Q: A tryptophan sits among arginines, alanines and a proline on a mostly helical face of this protein. What is the protein?

A: A putative repressor from Frankia, possibly just one domain of it, paired here with a 78-residue minibinder. Every structure and binding effect we discuss is predicted by computation, not measured.

Q: These are the starting sequences.

Target: MSAQSWVPLLIGTALPARPFASGAGLVDLLATAGYAAGATRVGLSRLCADGSLERRRDGRQTSYRLGRQMAETVTSVGGRVESFGRSVGWDGSWTIVLASVPDELRSTRRRMKSALAYLGFGRLRETTWVAARACEDEVKDLVESLDLAGLVDVFVGRPSALADVDAILHRCWDLGSLTQRYSAFVARFAPLCTAVSRDALTGPDALLWWMRLTHDYRELVYRDPELPPEFLPADARALRERVVDTYATAHGGLDGRASAQVRHALGIDR

Binder: SVLELLFFFLDFFSSFFEFYEGSDDRSEESEEKRESFKRRFREVRARFADFTEDDDPELYETFKLFVSEYRRIFEDDD

Predicted structure:
Amino acid sequence: MSAQSWVPLLIGTALPARPFASGAGLVDLLATAGYAAGATRVGLSRLCADGSLERRRDGRQTSYRLGRQMAETVTSVGGRVESFGRSVGWDGSWTIVLASVPDELRSTRRRMKSALAYLGFGRLRETTWVAARACEDEVKDLVESLDLAGLVDVFVGRPSALADVDAILHRCWDLGSLTQRYSAFVARFAPLCTAVSRDALTGPDALLWWMRLTHDYRELVYRDPELPPEFLPADARALRERVVDTYATAHGGLDGRASAQVRHALGIDR
Amino acid sequence: SVLELLFFFLDFFSSFFEFYEGSDDRSEESEEKRESFKRRFREVRARFADFTEDDDPELYETFKLFVSEYRRIFEDDD
Repeated sequence: MSAQSWVPLLIGTALPARPFASGAGLVDLLATAGYAAGATRVGLSRLCADGSLERRRDGRQTSYRLGRQMAETVTSVGGRVESFGRSVGWDGSWTIVLASVPDELRSTRRRMKSALAYLGFGRLRETTWVAARACEDEVKDLVESLDLAGLVDVFVGRPSALADVDAILHRCWDLGSLTQRYSAFVARFAPLCTAVSRDALTGPDALLWWMRLTHDYRELVYRDPELPPEFLPADARALRERVVDTYATAHGGLDGRASAQVRHALGIDR
Repeated sequence: SVLELLFFFLDFFSSFFEFYEGSDDRSEESEEKRESFKRRFREVRARFADFTEDDDPELYETFKLFVSEYRRIFEDDD
């Protein structure tokens, strides 16, 4: 896990505001997570180069803020974090995307695949993507942002009575890997829930574990297709509930102090 | 003490799962890391050999969960 993966999370504690965070503060915070100052500075430079961060120099001080698109991404993931595992019931609708992107647009095709995966789509066939969600509006936004008009057809429907839905699920999504990710998260952070409930963590340890917990949970949610519970094996469904409960318990005991400490260290305490 | 064991669990679990998620490479370096984790796991089990549910039900359940995850990942190697 690289130093640069933490940076949007740490600065993002000030959202919706986009203040400039202290570069020295970022180096100090990431030293808590075990990153050398050089590694942190390389990560900051890379994020500036790809537009994820905007840099400002004030004399000898360097500060950074989230670029507008990265701020929107962090906000979107934050919304998914809050709703993960708590969605209202699924109405049974599937969204189907037929996409034929020519080889000349290889970069656009790559970005389309990533965006569809983020929306919970799985690949059923070479040119066919499906999601067990009513998400036409999100697909419309994707088509517009990637300039895919004329290359994509969108349908809403349900598999027929002739469909083997289990075969569709296994073709589109790796349910075993999903179950393993849930199990690993619960095993890793169950002791943190115990430490929090016993008020056993002190300032530096509380901050470190808040950082690890928050980062790993956001990564888990970001990668998750958010399948309706009825499509998960019973053990995976129970494990997803445990993931949500484990995060809520540990985060609830850490967040107030830790996020305030982060904002203070970064000079973004507004 | 119970707090010392809890922090030992937090650090060990974090290192273990970071390694597992970060590598499926069968290089010489990756194999040495796998054997190092197996050695540490045996040490942890030996340290907790007499630890029971009556000592601390919450930590015992956590230890069982970890042992289950370790076996699922590494039993094909044994």

How do we follow the changes?

A: Each variant is compared with the parent sequence, the best design up to that point. Replacements are always in the binder, and residues numbered 180 and above belong to the target.

Q: Leu10, in the binder's first helix, rests against the target's Pro191, Leu192 and Trp209. If you tried L10F, what outcome for binding would you anticipate?

A: Essentially no predicted change, so the parent sequence stays. The ring keeps Trp209 but otherwise meets Arg188, Phe189 and Arg212. The binder shifts, bringing Val2 onto Thr194 and Ala195 in place of Leu6. The gains and losses seem to cancel.

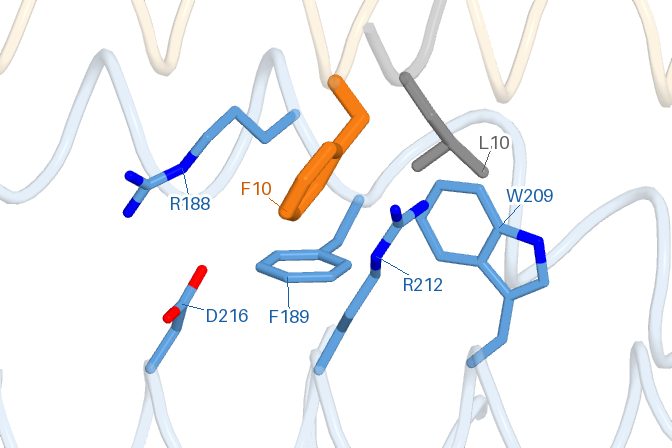
L10F near the target's Arg188, Phe189, Trp209 and Arg212, with the old binder laid onto the new pose, the old side chain gray, the new one orange and target residues blue. Each close-up shows one of several predicted models, with close polar atoms joined by dashes; the description keeps to bonds found in a majority of the models.

Q: In the same helix, Leu6 touches Pro191, Thr194 and Ala195, Phe17 covers Ala184, Ala187 and Arg188, and Glu18 forms a salt bridge with Arg188. What consequence does L6M/F17M/E18Q have for binding?

A: Predicted binding becomes weaker, and the binder has no reliable placement. Flexible methionines may pack less firmly, and glutamine lacks the charge for a salt bridge, but these effects can't be separated.

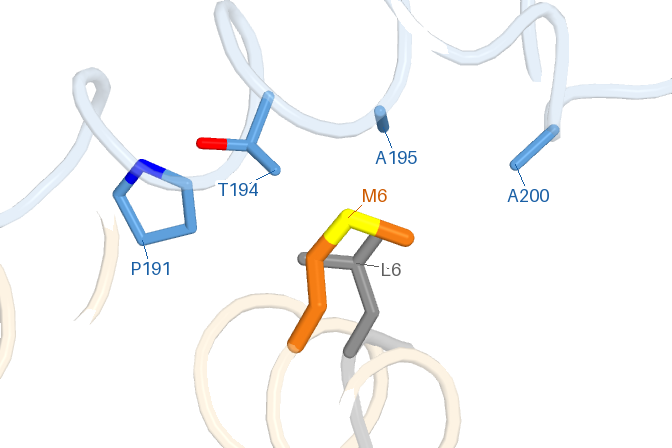
L6M with the target's Pro191, Thr194, Ala195 and Ala200.

Q: Also in the first helix, Leu3 grazes Ala200, Phe9 lies on Pro191, and Phe13 spans Ala187, Arg188 and Pro191. Is L3Y/F9Y/F13Y an upgrade or a downgrade?

A: A predicted downgrade, with an uncertain binding geometry. Burying a tyrosine hydroxyl without a partner is costly, which could matter on this largely nonpolar patch, though no single replacement can be blamed.

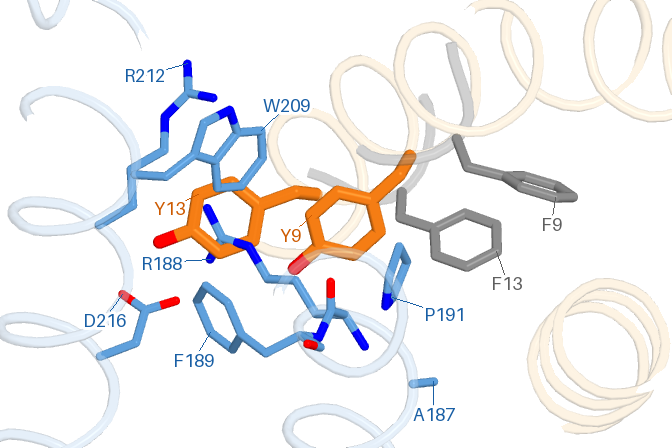
F13Y and F9Y laid onto the parent's pose, near the target's Ala187, Arg188, Pro191 and Trp209.

Q: Leu6 and Phe13 flank Pro191, while Arg72, in the binder's third helix, leans on Gln180. Is binding impaired by L6Q/F13K/R72E?

A: Yes, it is predicted to be impaired, and no convincing pose emerges. Hydrophobic side chains become polar, lysine brings positive charge toward Arg188, and position 72 reverses its charge. Any of these might contribute.

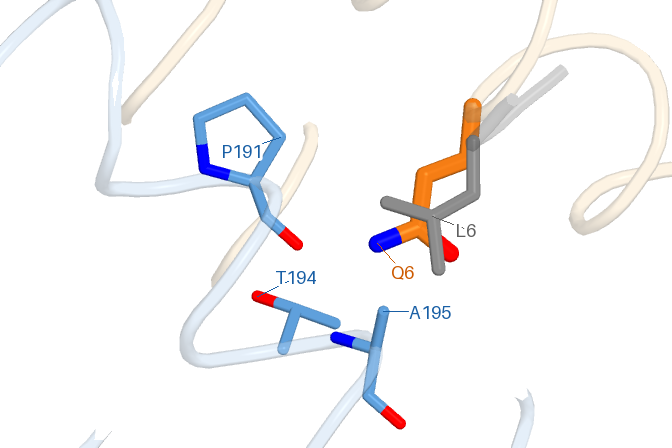
L6Q laid onto the parent's pose, beside the target's Pro191, Thr194 and Ala195.

Q: Take Phe13 alone, lying over Ala187, Arg188 and Pro191. Does F13I gain or lose affinity compared with the parent sequence?

A: It gains predicted affinity and becomes the parent sequence. Ile13 keeps Arg188 and Pro191 but leaves Ala187. Elsewhere, Arg72 gains a hydrogen bond to Gln180, Glu58 loses its packing on Thr194, and Glu21 approaches the like-charged Asp216. A smaller hydrophobic side chain may let the helices settle together more comfortably.

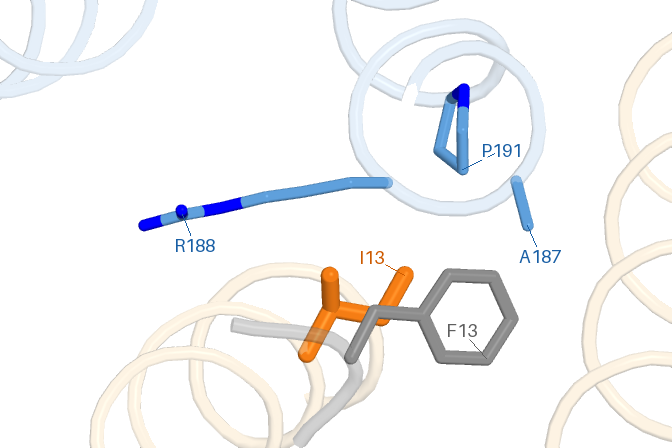
F13I with the target's Ala187, Arg188 and Pro191.

Q: Phe9 touches Pro191, Ile13 touches Arg188 and Pro191, and Glu61 in the third helix pairs with Arg242. What would you anticipate from F9L/I13N/E61D?

A: Essentially no change in predicted binding, and it isn't carried forward. Leu9 still reaches Pro191, and Asp61 keeps the salt bridge. Asn13 lies against Arg188 and hydrogen-bonds to the backbone of Ala187 and Arg188, perhaps offsetting the lost hydrophobic contact in this combination.

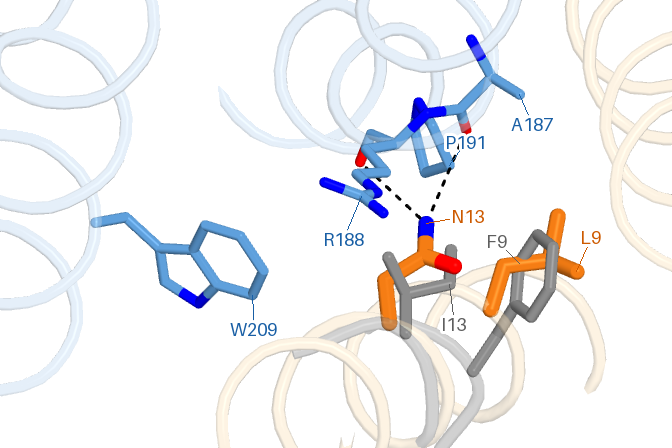
I13N and F9L near the target's Ala187, Arg188, Pro191 and Trp209.

Q: Leu65, in the third helix, sits against Val186 and Ala187. What does L65Y do to binding?

A: Predicted binding becomes much weaker, with no dependable pose. A long, rigid ring with a polar tip is probably too much for a spot where the helices pack closely.

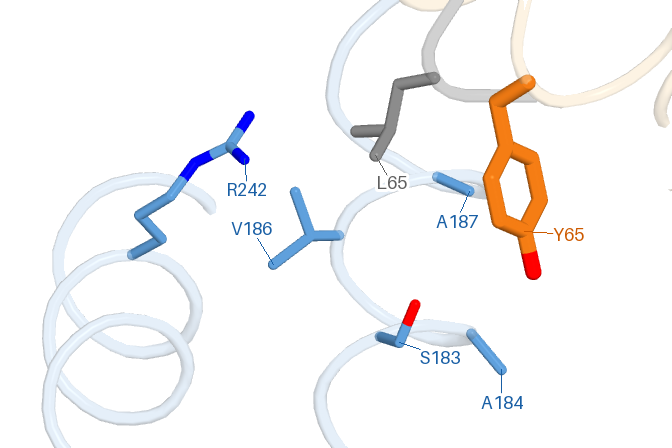
L65Y with the target's Ser183, Val186, Ala187 and Arg242.

Q: Ile13 contacts Arg188 and Pro191. In the third helix, Thr62 meets Ala190 and Pro191, and Glu69 hydrogen-bonds to Ser183 while lying over Ala184 and Ala187. Is I13F/T62L/E69K an upgrade or a downgrade?

A: A large predicted downgrade, leaving the binder's position unresolved. It undoes the helpful replacement at 13, adds bulk at 62 and puts a positive charge near an arginine-rich surface. Their separate shares are unknown.

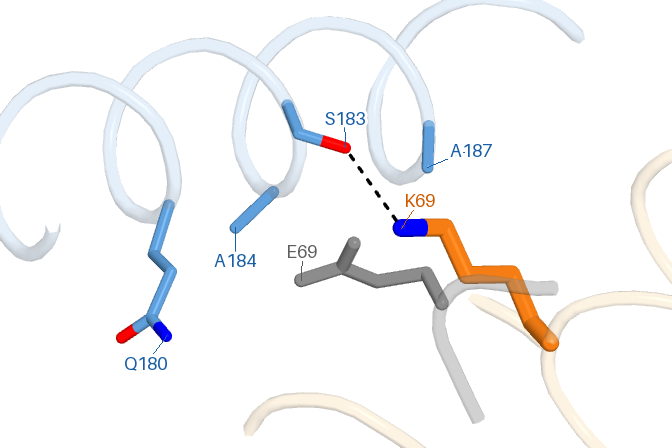
E69K with the target's Gln180, Ser183, Ala184 and Ala187.

Q: Val2, at the start of the first helix, only brushes Arg198, and Glu58 in the third just reaches Thr194. Leu10 rests on Pro191 and Trp209. Is binding impaired by V2Q/L10F/E58F?

A: Yes, severely in the prediction, and no trustworthy pose is found. L10F alone was tolerated earlier, so the other replacements or the changed parent may matter. Losing an acid near Arg198, Glu58's salt-bridge partner in the starting design, is one possibility.

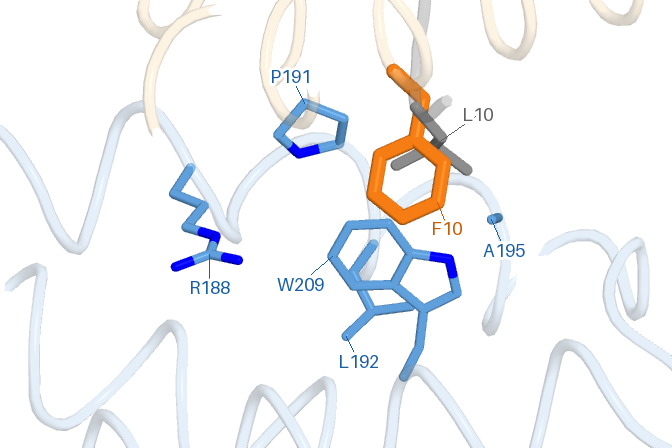
L10F with the target's Arg188, Pro191, Leu192 and Trp209.

Q: Glu69 has its hydrogen bond to Ser183 and its contacts with Ala184 and Ala187. Does E69F gain or lose affinity?

A: It gains a great deal of predicted affinity and is the new parent sequence. Phe69 lies across Ser183, Ala184 and Ala187. These small residues probably offer a flat surface that suits a ring better than a charged group. Phe17 also gains contact with Ala187, and Tyr20 hydrogen-bonds to Gln180, while Arg72 leaves Gln180 and Leu6 leaves Pro191.

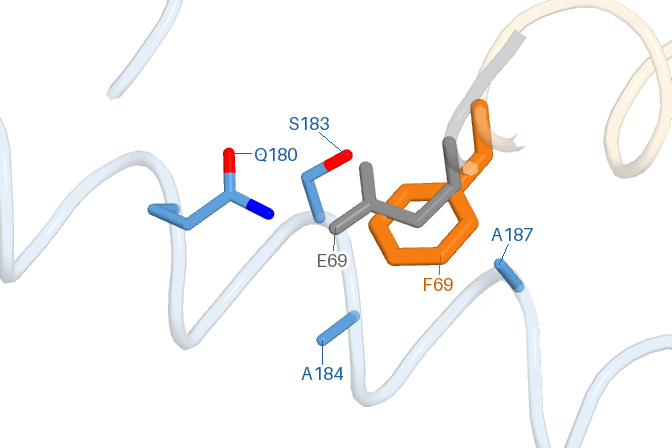
E69F with the target's Gln180, Ser183, Ala184 and Ala187.

Q: Glu18 now only skims Arg212. Thr62 touches Ala190 and Pro191 and hydrogen-bonds to Thr194, and Leu65 sits on Val186 and Ala187. What would you expect from E18D/T62A/L65I?

A: A predicted improvement, so all three enter the parent sequence. Asp18 makes only marginal contact with Arg188. Ala62 keeps Ala190 and Pro191 without the hydrogen bond, and Ile65 adds Arg242 to its neighbours. The third helix may fit more snugly, but no replacement earns the credit alone.

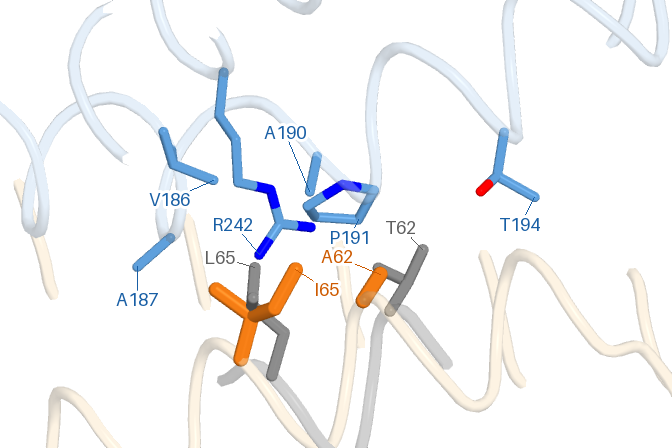
L65I and T62A with the target's Val186, Ala187, Ala190, Pro191, Thr194 and Arg242.

Q: Ile73, late in the third helix, makes glancing contact with Gln180. What consequence does I73V have?

A: Almost none; predicted binding is unchanged, and Ile73 stays. Valine is just as peripheral, which likely explains why trimming the side chain matters so little. Arg72 picks up a hydrogen bond to Ser183 without evident benefit.

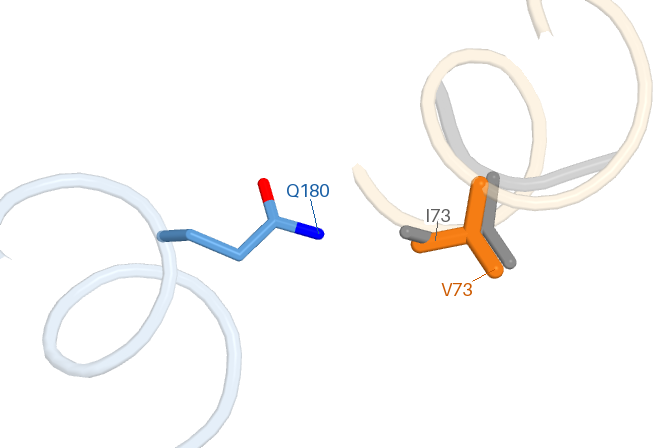
I73V beside the target's Gln180.

Q: In the current parent sequence, Ile13 presses against Arg188. Is I13N by itself an upgrade or a downgrade?

A: A large downgrade in predicted binding. Asn13 again touches Arg188 and hydrogen-bonds to the backbone there and at Ala187, and Leu6 and Leu10 gain some packing. However, Phe17 loses Ala187, Tyr20 loses Gln180, and Glu21 loses a salt bridge with Arg188. Asparagine was tolerated in an earlier parent alongside other replacements, so its cost seems to depend on context. Here it may disturb the arrangement that came with Phe69.

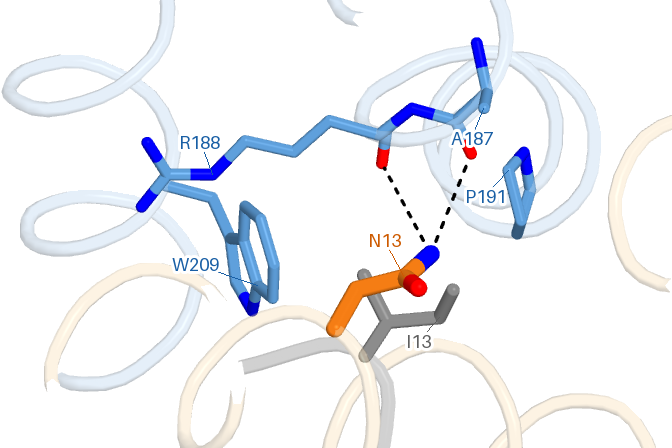
I13N with the target's Ala187, Arg188, Pro191 and Trp209.

Q: Glu61 forms a salt bridge with Arg242. Is binding impaired by E61D alone?

A: No, predicted binding is preserved, and the parent sequence stands. The shorter aspartate still pairs with Arg242, suggesting that either length of acid serves.

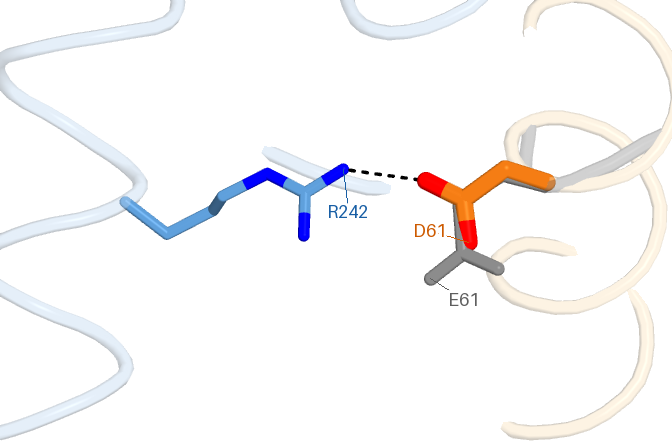
E61D with the target's Arg242.

Q: Glu21, in the first helix, pairs with Arg188 but lies near the negatively charged Asp216. Does E21Q gain or lose affinity?

A: Neither; predicted affinity is about the same, and Glu21 is kept. Gln21 hydrogen-bonds to both Arg188 and Asp216. Removing the charge gives up an attraction and a repulsion, which plausibly balance.

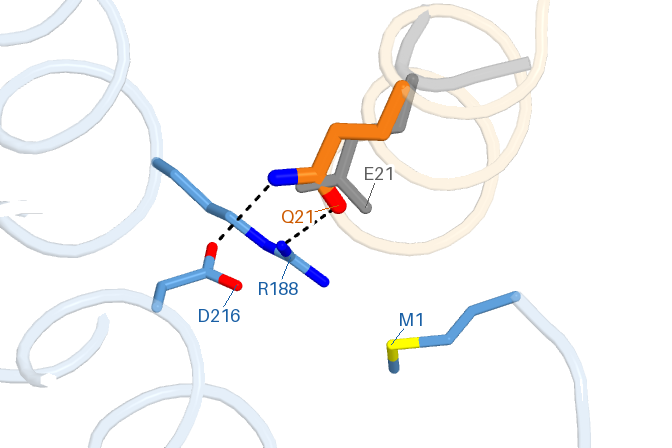
E21Q with the target's Met1, Arg188 and Asp216.

Q: Which design comes out best overall?

A: The one carrying F13I/E18D/T62A/L65I/E69F. It is predicted to bind far better than the starting design, with a confidently modelled interface.

Final binder: SVLELLFFFLDFISSFFDFYEGSDDRSEESEEKRESFKRRFREVRARFADFTEDDDPELYEAFKIFVSFYRRIFEDDD

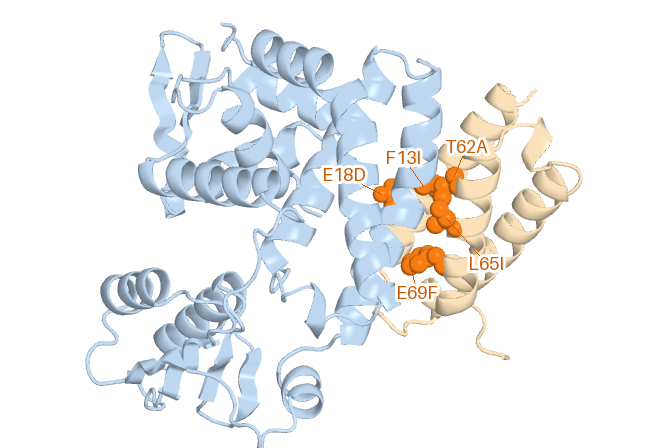
The whole final complex, with the target pale blue, the binder pale orange and side chains that differ from the start as orange spheres.

Q: What does this target want from a binder?

A: The predictions favor two helices laying nonpolar side chains along the target's surface from Ser183 to Ala195. In the first, Leu6, Phe9, Leu10 and Phe17 cover the region around Ala187, Pro191, Ala195 and Trp209, and position 13 does best with a compact hydrophobic residue, isoleucine, against Arg188. In the third helix, the clearest preference is phenylalanine at 69 over Ser183, Ala184 and Ala187. Alanine at 62 and isoleucine at 65 are favored as part of a combined change.

Around that core, the binder's Asp56 and Glu58 meet Arg198, and an acid at 61 meets Arg242. Ser14 and Tyr20 hydrogen-bond to Arg212 and Gln180, while position 21 accepts glutamate or glutamine.

The predictions argue against tyrosine at 65 and against asparagine at 13 in the final setting. Less specifically, they discourage several polar replacements at once in the core, and combinations that put lysine near the target's arginines.